User: A tryptophan sits on a helix of this target, in a site rich in glutamates. The target is an SH2 domain-containing protein from Neobatrachia frogs, possibly just one domain of it, and the binder is a nanobody.

Target: MGLESKPWYGGEMERREAEWALRRINKDGCFLVRHSSAQNQSHSYTLAVLYHDHIYNIPIRTAGTLGFSLGKEGKRHEEVFPSIVHLIEHYQIEQLYLVNRQTSERESTALLYPALL

Starting nanobody: QVQLVESGGGSVQAGGSLRLSCAASGNISSLIHMGWFRQGPGKEREGVASIRLTIGFPYYTDSVKGRFTISQDNAKNTIYLQMNSLKPEDTAMYFCAGKVSNRRRFDEADEYDYWGRGTQVTVSS

Backbone model:
């Protein structure tokens, strides 16, 4: 698996700690994955990405026994990955599309800089 | 394989300040968090503050927020707990703890792998 050895994996980590870690590096495309301790949430992992001074928190959802996908609403034919590591490696190469919900701006970035946790 | 040694405990009047230190030695590169727990007379051990060593992010329990500050000096492999505005209810044995895992909360004692022997803090009214 290898997840716990990745420099971008923070384990159990609150949103405010994740934001601190990303802003310490403060580069567009800086990212980490954290385990959510959400008490009333079904998903267990979050991908956090800093881009243009905004931090996007994207849930990583399980797709039953098929694997993992990003939890963007309204997607059809969403891509499913066999592990979180495969998902991250894919977006280190391919563009991840981001929607700023406050401004409705649409942007994209690859996952460029691990947070070095 | 990690040794943790606390210092800086003592007696102080209410409203006073103390600074605790915890020096780590041994295989310290494995530590992800260090923190402080305390146990008062007749009470269960409780978390006080912790710090993620790689990024310096502090956590605090509500009862000490605004009064206590955790910090680190990486050159000395040491964390500190600055305790200001001390109250009689802060009286406890204070323990330094270290953990190698990110899997559970910072204030869960059973997640911590290494423990110091403790240093007594007594706050008189």
């Amino acid at each position: 698996m290898g997840l716990e050895s990745k420099p971008w994996y923070g384990g159990e980590m609150e949103r405010r700690e994740a934001e601190w870690a990303l802003r310490r590096i403060n580069k567009d495309g800086c990212f980490l994955v954290r385990h959510s301790s959400a008490q009333n949430q079904s998903h267990s992992y979050t991908l956090a990405v800093l881009y243009h001074d905004h931090i996007y928190n994207i849930p990583i959802r399980t797709a039953g026994t098929l694997g993992f996908s990003l939890g963007k609403e309204g997607k059809r034919h969403e891509e499913v990955f066999p592990s979180i590591v495969h998902l991250i490696e894919h977006y280190q190469i391919e563009q991840l599309y981001l929607v700023n919900r406050q401004t409705s701006e649409r942007e994209s970035t690859a996952l460029l800089y691990p947070a070095l946790l | 394989q990690v040794q943790l040694v606390e210092s800086g405990g003592g007696s102080v009047q209410a409203g006073g300040s103390l600074r605790l230190s915890c020096a780590a030695s041994g295989n310290i590169s494995s530590l992800i968090h260090m923190g402080w727990f305390r146990q008062g007379p007749g009470k269960e051990r409780e978390g006080v503050a912790s710090i993620r060593l790689t990024i310096g992010f502090p956590y605090y329990t509500d009862s000490v927020k605004g009064r206590f500050t955790i910090s680190q000096d990486n050159a000395k492999n040491t964390i500190y707990l600055q305790m200001n505005s001390l109250k009689p209810e802060d009286t406890a044995m204070y323990f330094c703890a270290g953990k190698v895992s990110n899997r559970r909360r910072f204030d869960e004692a059973d997640e911590y792998d290494y423990w110091g022997r403790g240093t007594q803090v007594t706050v008189s009214s």

How do they meet?

Expert: Every structure and binding effect here is computed, not measured. Numbering runs sequentially along each chain, not by an antibody scheme.

The tryptophan is the target's W20, in a helix with R16, E17, A21 and R24. The nanobody's I55 and F57, in CDR2, rest against this helix, while its R52 forms a salt bridge and Y59 a hydrogen bond with E17. CDR3 meets the preceding target loop around G10 and E12.

User: What does R to K at position 105 in CDR3 do?

Expert: Predicted affinity is about the same, so the starting design stays as the incumbent, the best so far. R105 only grazes the target's E12, and K105 rests against it. Both are positively charged, and the closer contact brings no evident gain.

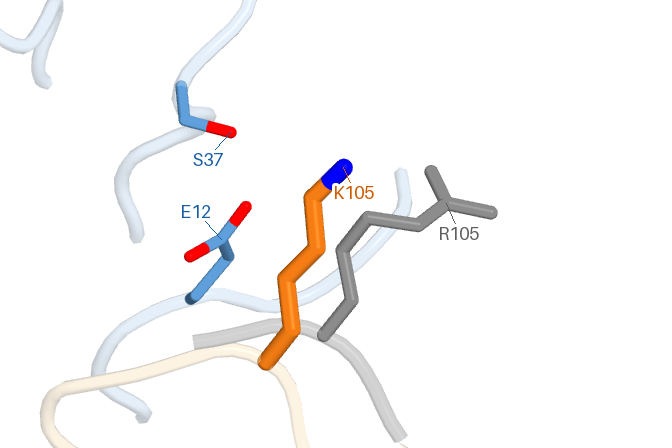
R to K at position 105 near target E12 and S37, with the old side chain gray, the new one orange and target residues blue. Each close-up shows one of several predicted models, with close polar atoms joined by dashes; the text follows the consensus of the predictions, so the two can differ.

User: And N to K at position 102, also in CDR3?

Expert: The modelled interaction gets stronger, and this mutant becomes the incumbent. N102 touches the target's G10 and shares a backbone hydrogen bond with E12. K102 keeps both and adds hydrogen bonds to the backbone of target E4, K6 and Y9, though the binder's R103 loses contact with E4. The longer lysine probably reaches carbonyl oxygens that asparagine cannot.

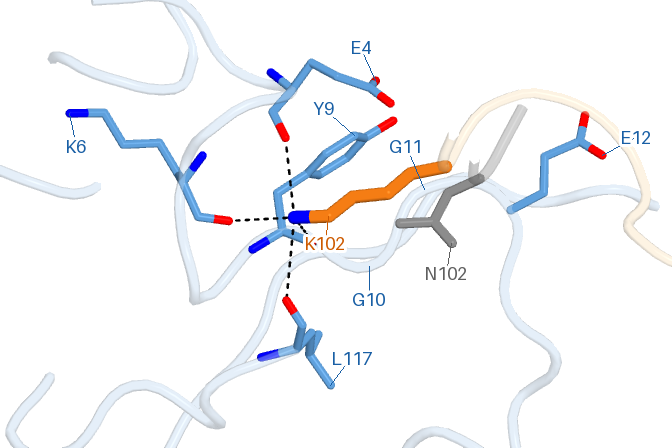
N to K at position 102, with target E4, K6, Y9, G10 and E12.

User: What about H to Y at position 33 in CDR1, with F to Y at position 57?

Expert: This mutant is more likely to bind, by the model, and both edits carry forward. H33 has no steady contact, whereas Y33 brushes the target's E12 and E17. Y57 keeps phenylalanine's contacts with target E17 and W20 but not R16. In CDR3, R104 gains a backbone hydrogen bond to E12. Neither edit can be credited alone.

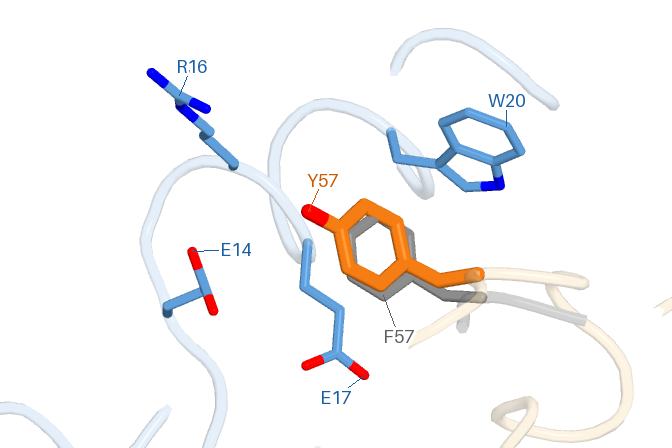
F to Y at position 57, with target R16, E17 and W20.

User: Y to D at position 57, with Y to F at position 59?

Expert: Predicted affinity decreases sharply, and the incumbent stays. D57 still touches the target's W20, but replaces a ring lying against E17 with a like charge. F59 lacks the hydroxyl that bonds to E17. The binder's R52 also loses its salt bridge there, although R104 gains one. Repulsion and lost bonding plausibly both contribute.

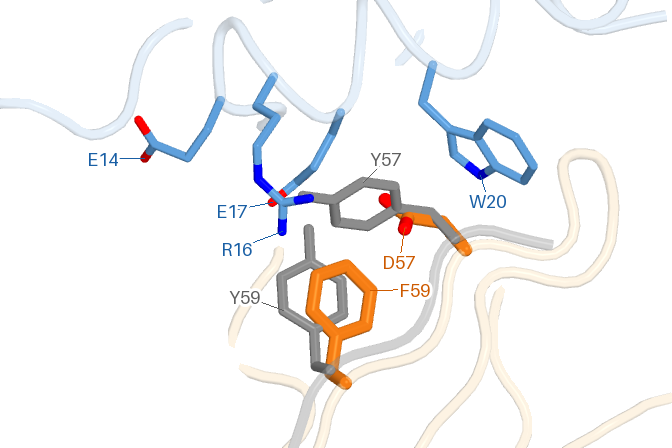
Y to D at position 57 and Y to F at position 59, with target E14, E17 and W20.

User: G to S at position 56, with Y to T at position 57?

Expert: The modelled interaction gets much weaker, and both edits are dropped. In the incumbent, G56 skims the target's W20 and Y57 lies against E17 and W20. The mutant cannot be placed reliably, so its contacts are unknown. Threonine may cover too little of the helix, or the turn may need glycine's flexibility.

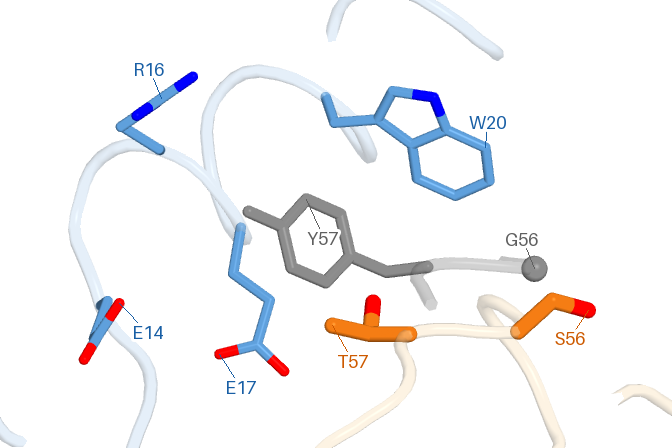
G to S at position 56 and Y to T at position 57, with target E17 and W20.

User: Suppose we combine R to L at position 52, Y to I at position 57 and Y to W at position 59.

Expert: That mutant is far less likely to bind, by the model, and is set aside. Leucine cannot reproduce R52's salt bridge to the target's E17 or its hydrogen bond to the G10 backbone. The ring beside W20 and Y59's hydroxyl go too. With no trustworthy arrangement of the complex, these losses cannot be weighed separately.

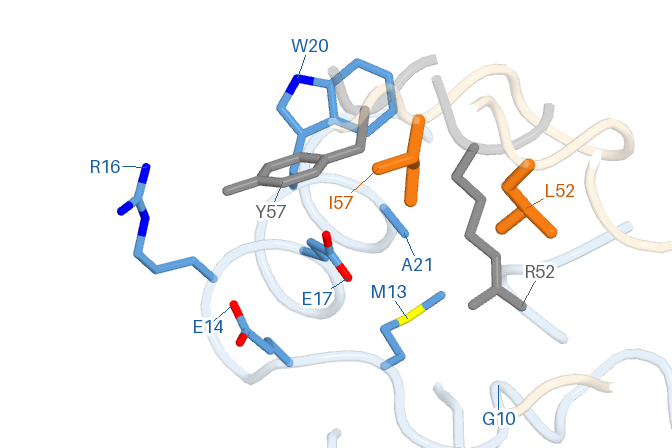
R to L at position 52 and Y to I at position 57, with target G10, E17 and W20.

User: In CDR3, what of F to Y at position 106, with D to L at position 107?

Expert: Predicted affinity increases, giving a new incumbent. F106 has no steady contact, but Y106 rests against the target's E14 and hydrogen-bonds to the backbone of E12 and E14. The binder's Y33 also gains a hydrogen bond to target E17. The added hydroxyl is a likely contributor. Position 107 makes no lasting contact either way, though removing an acid could help near this acidic site.

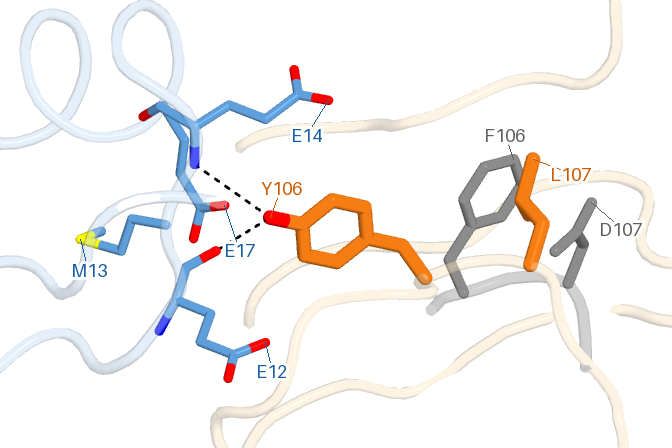
F to Y at position 106 and D to L at position 107, with target E12, E14 and E17.

User: R to Q at position 52, with Y to M at position 57?

Expert: The incumbent stays, because the modelled interaction gets far weaker. Glutamine can donate hydrogen bonds but lacks the charge with which R52 pairs with the target's E17. Methionine lacks the flat face Y57 offers to R16, E17 and W20. These are only possible causes, since the mutant's position on the target is uncertain.

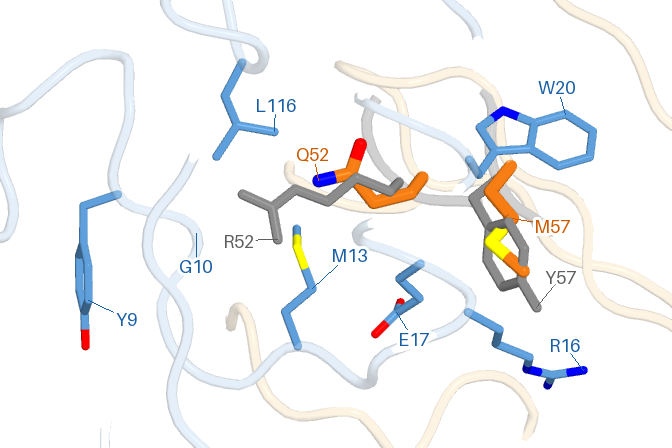
R to Q at position 52 and Y to M at position 57, with target G10, R16, E17 and W20.

User: And Y to L at position 33, with R to L at position 52?

Expert: Predicted affinity decreases greatly, so neither is kept. Y33's hydrogen bond to the target's E17 disappears, as do R52's bonds to E17 and G10. L33 makes no steady contact, and L52 only grazes target M13 and E17. The binder's R104 picks up a salt bridge to E17, apparently too little to make up for putting hydrocarbon beside a carboxylate.

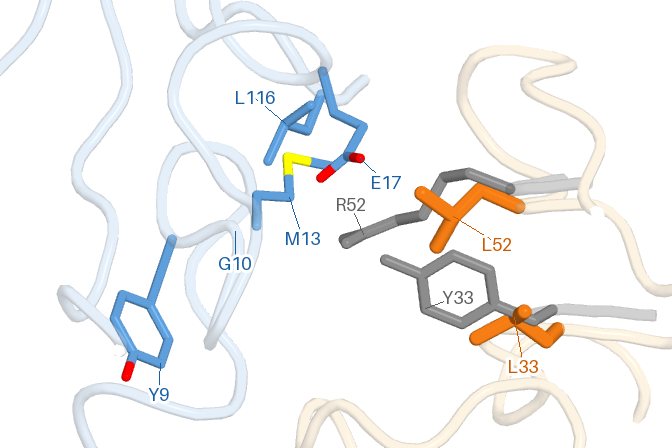
Y to L at position 33 and R to L at position 52, with target G10, M13 and E17.

User: How about Y to F at position 57, R to G at position 105 and E to D at position 108?

Expert: By the model, this mutant is more likely to bind, and it takes over as incumbent. The contacts do not explain why. F57 touches the target's R16, E17 and W20 just as Y57 does, and positions 105 and 108 have no steady contact before or after. The hydroxyl at position 57 does appear dispensable.

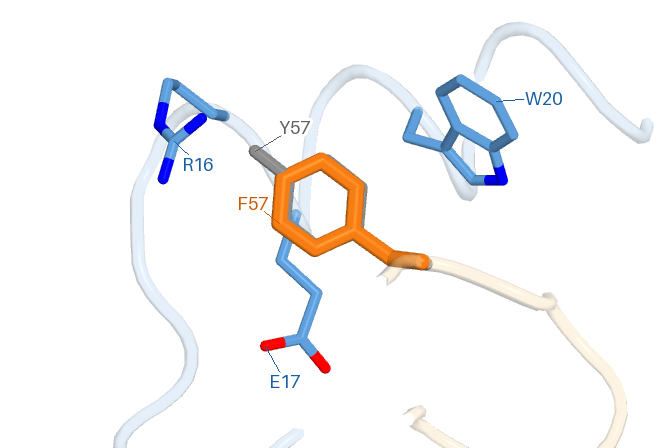
Y to F at position 57, with target R16, E17 and W20.

User: Y to W at position 33, R to L at position 104 and Y to F at position 106?

Expert: The modelled interaction gets much weaker, leaving the incumbent in place. W33 still touches the target's E17 but loses tyrosine's hydrogen bond. F106 loses the bonds to the backbone of target E12 and E14. L104 keeps arginine's contacts with E12, without the positive charge. The missing hydroxyls are plausible causes, though no edit is isolated.

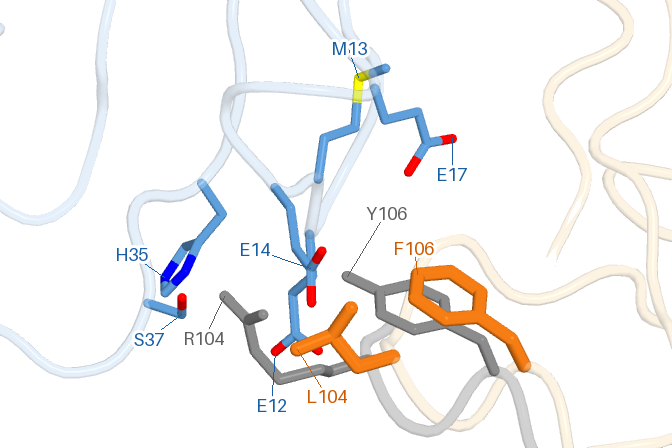
R to L at position 104 and Y to F at position 106, with target E12, E14 and E17.

User: What does Y to E at position 106 do alone?

Expert: Predicted affinity decreases, and Y106 stays. Its contact with the target's E14 and its bonds to the E12 and E14 backbone vanish, while E106 brings a negative charge near E17. Polarity alone seems insufficient: a charged glutamate cannot donate hydrogen bonds as tyrosine does.

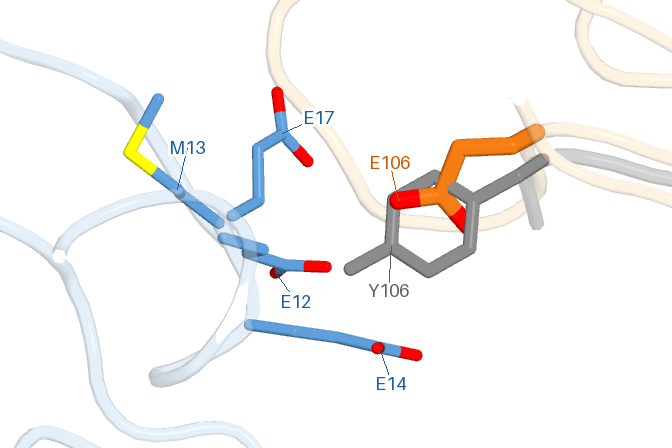
Y to E at position 106, with target E12, E14 and E17.

User: I to L at position 55, with R to G at position 104?

Expert: This mutant is much less likely to bind, by the model, and is discarded. I55 lies against the target's E17, A21 and R24, with its backbone bonded to W20. L55 still meets the helix, but its backbone bonds to R24 instead. G104 loses arginine's backbone hydrogen bond to target E12 and hardly reaches it. An altered helix fit or a looser CDR3 could be responsible.

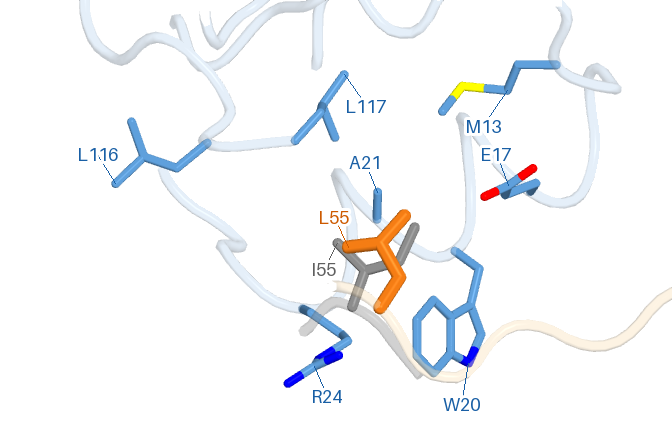
I to L at position 55, with target E17, W20, A21 and R24.

User: R to Y at position 52, with R to D at position 103?

Expert: The modelled interaction gets weaker, so the incumbent holds. Y52 rests on the target's M13, giving up arginine's bonds to G10 and E17. D103 touches target E12 as R103 does, but now with a like charge. The binder's Y33 loses E17 while R104 forms a salt bridge with it. Shedding positive charge probably suits this acidic surface poorly.

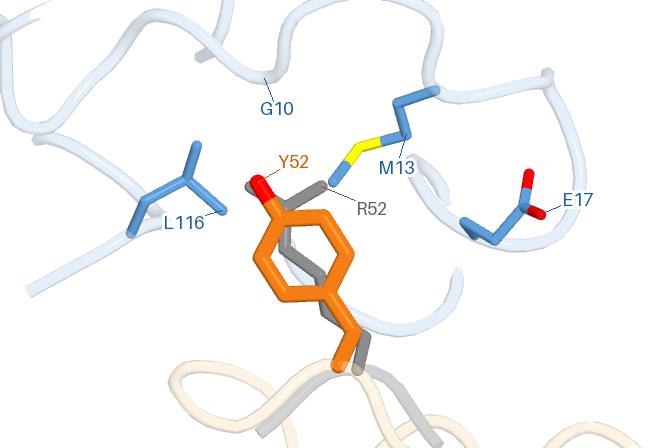
R to Y at position 52, with target G10, M13 and E17.

User: I to S at position 55, with F to L at position 57?

Expert: There is a large decrease in predicted affinity, and neither edit survives. S55 only brushes the target's W20 and R24, losing isoleucine's contacts with E17 and A21. L57 keeps E17 but loses the ring's contacts with R16 and W20. The smaller side chains probably leave too much of the helix uncovered.

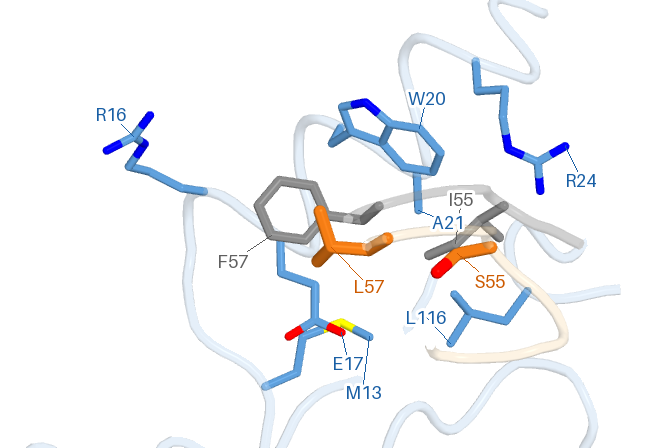
I to S at position 55 and F to L at position 57, with target R16, E17, W20, A21 and R24.

User: And Y to N at position 33, I to N at position 55 and K to Q at position 102?

Expert: Binding becomes far less likely, by the model, and the incumbent stands. Neutral amides replace the tyrosine bonded to the target's E17, the isoleucine against its helix and the lysine bonded to the backbone of E4 and Y9. No dependable complex emerges to show which loss matters most.

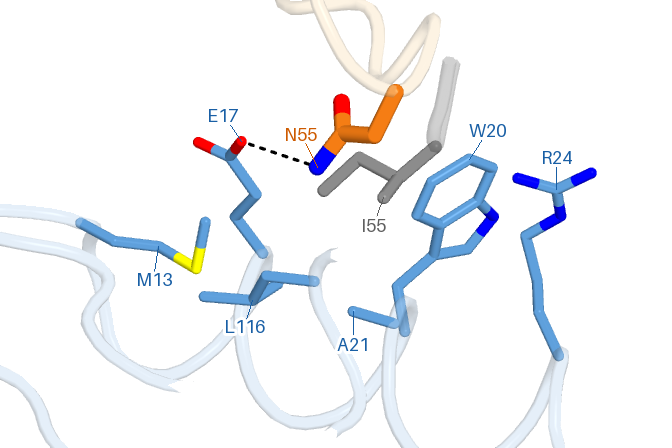
I to N at position 55, with target E17, W20, A21 and R24.

User: Which design is best overall?

Expert: The incumbent with Y33, K102, G105, Y106, L107 and D108, and with position 57 back to F. Its predicted affinity is far above the start's, and its interface is modelled with confidence.

Final nanobody: QVQLVESGGGSVQAGGSLRLSCAASGNISSLIYMGWFRQGPGKEREGVASIRLTIGFPYYTDSVKGRFTISQDNAKNTIYLQMNSLKPEDTAMYFCAGKVSKRRGYLDADEYDYWGRGTQVTVSS

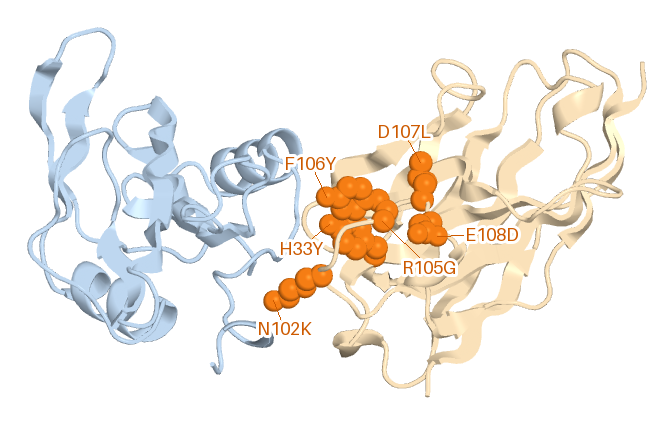
The whole final complex, with the target pale blue, the binder pale orange and side chains that differ from the start as orange spheres.

User: So what does this target want from a binder?

Expert: The predictions favor surrounding the target's E17 with a positive charge and hydroxyl donors, supplied by the binder's R52, Y33 and Y59. Along the helix near W20, they favor isoleucine at binder position 55 and an aromatic ring at position 57. Against the target's loop, they favor long donors that reach its backbone, K102 and Y106, with R103 and R104 beside E12. Single edits support K102 and Y106, while the other preferences are inferred from combined edits and contacts.

The predictions disfavor acids at binder positions 57, 103 and 106, replacing R52, removing the hydroxyls that bond to the target, and shrinking the side chains that cover the helix.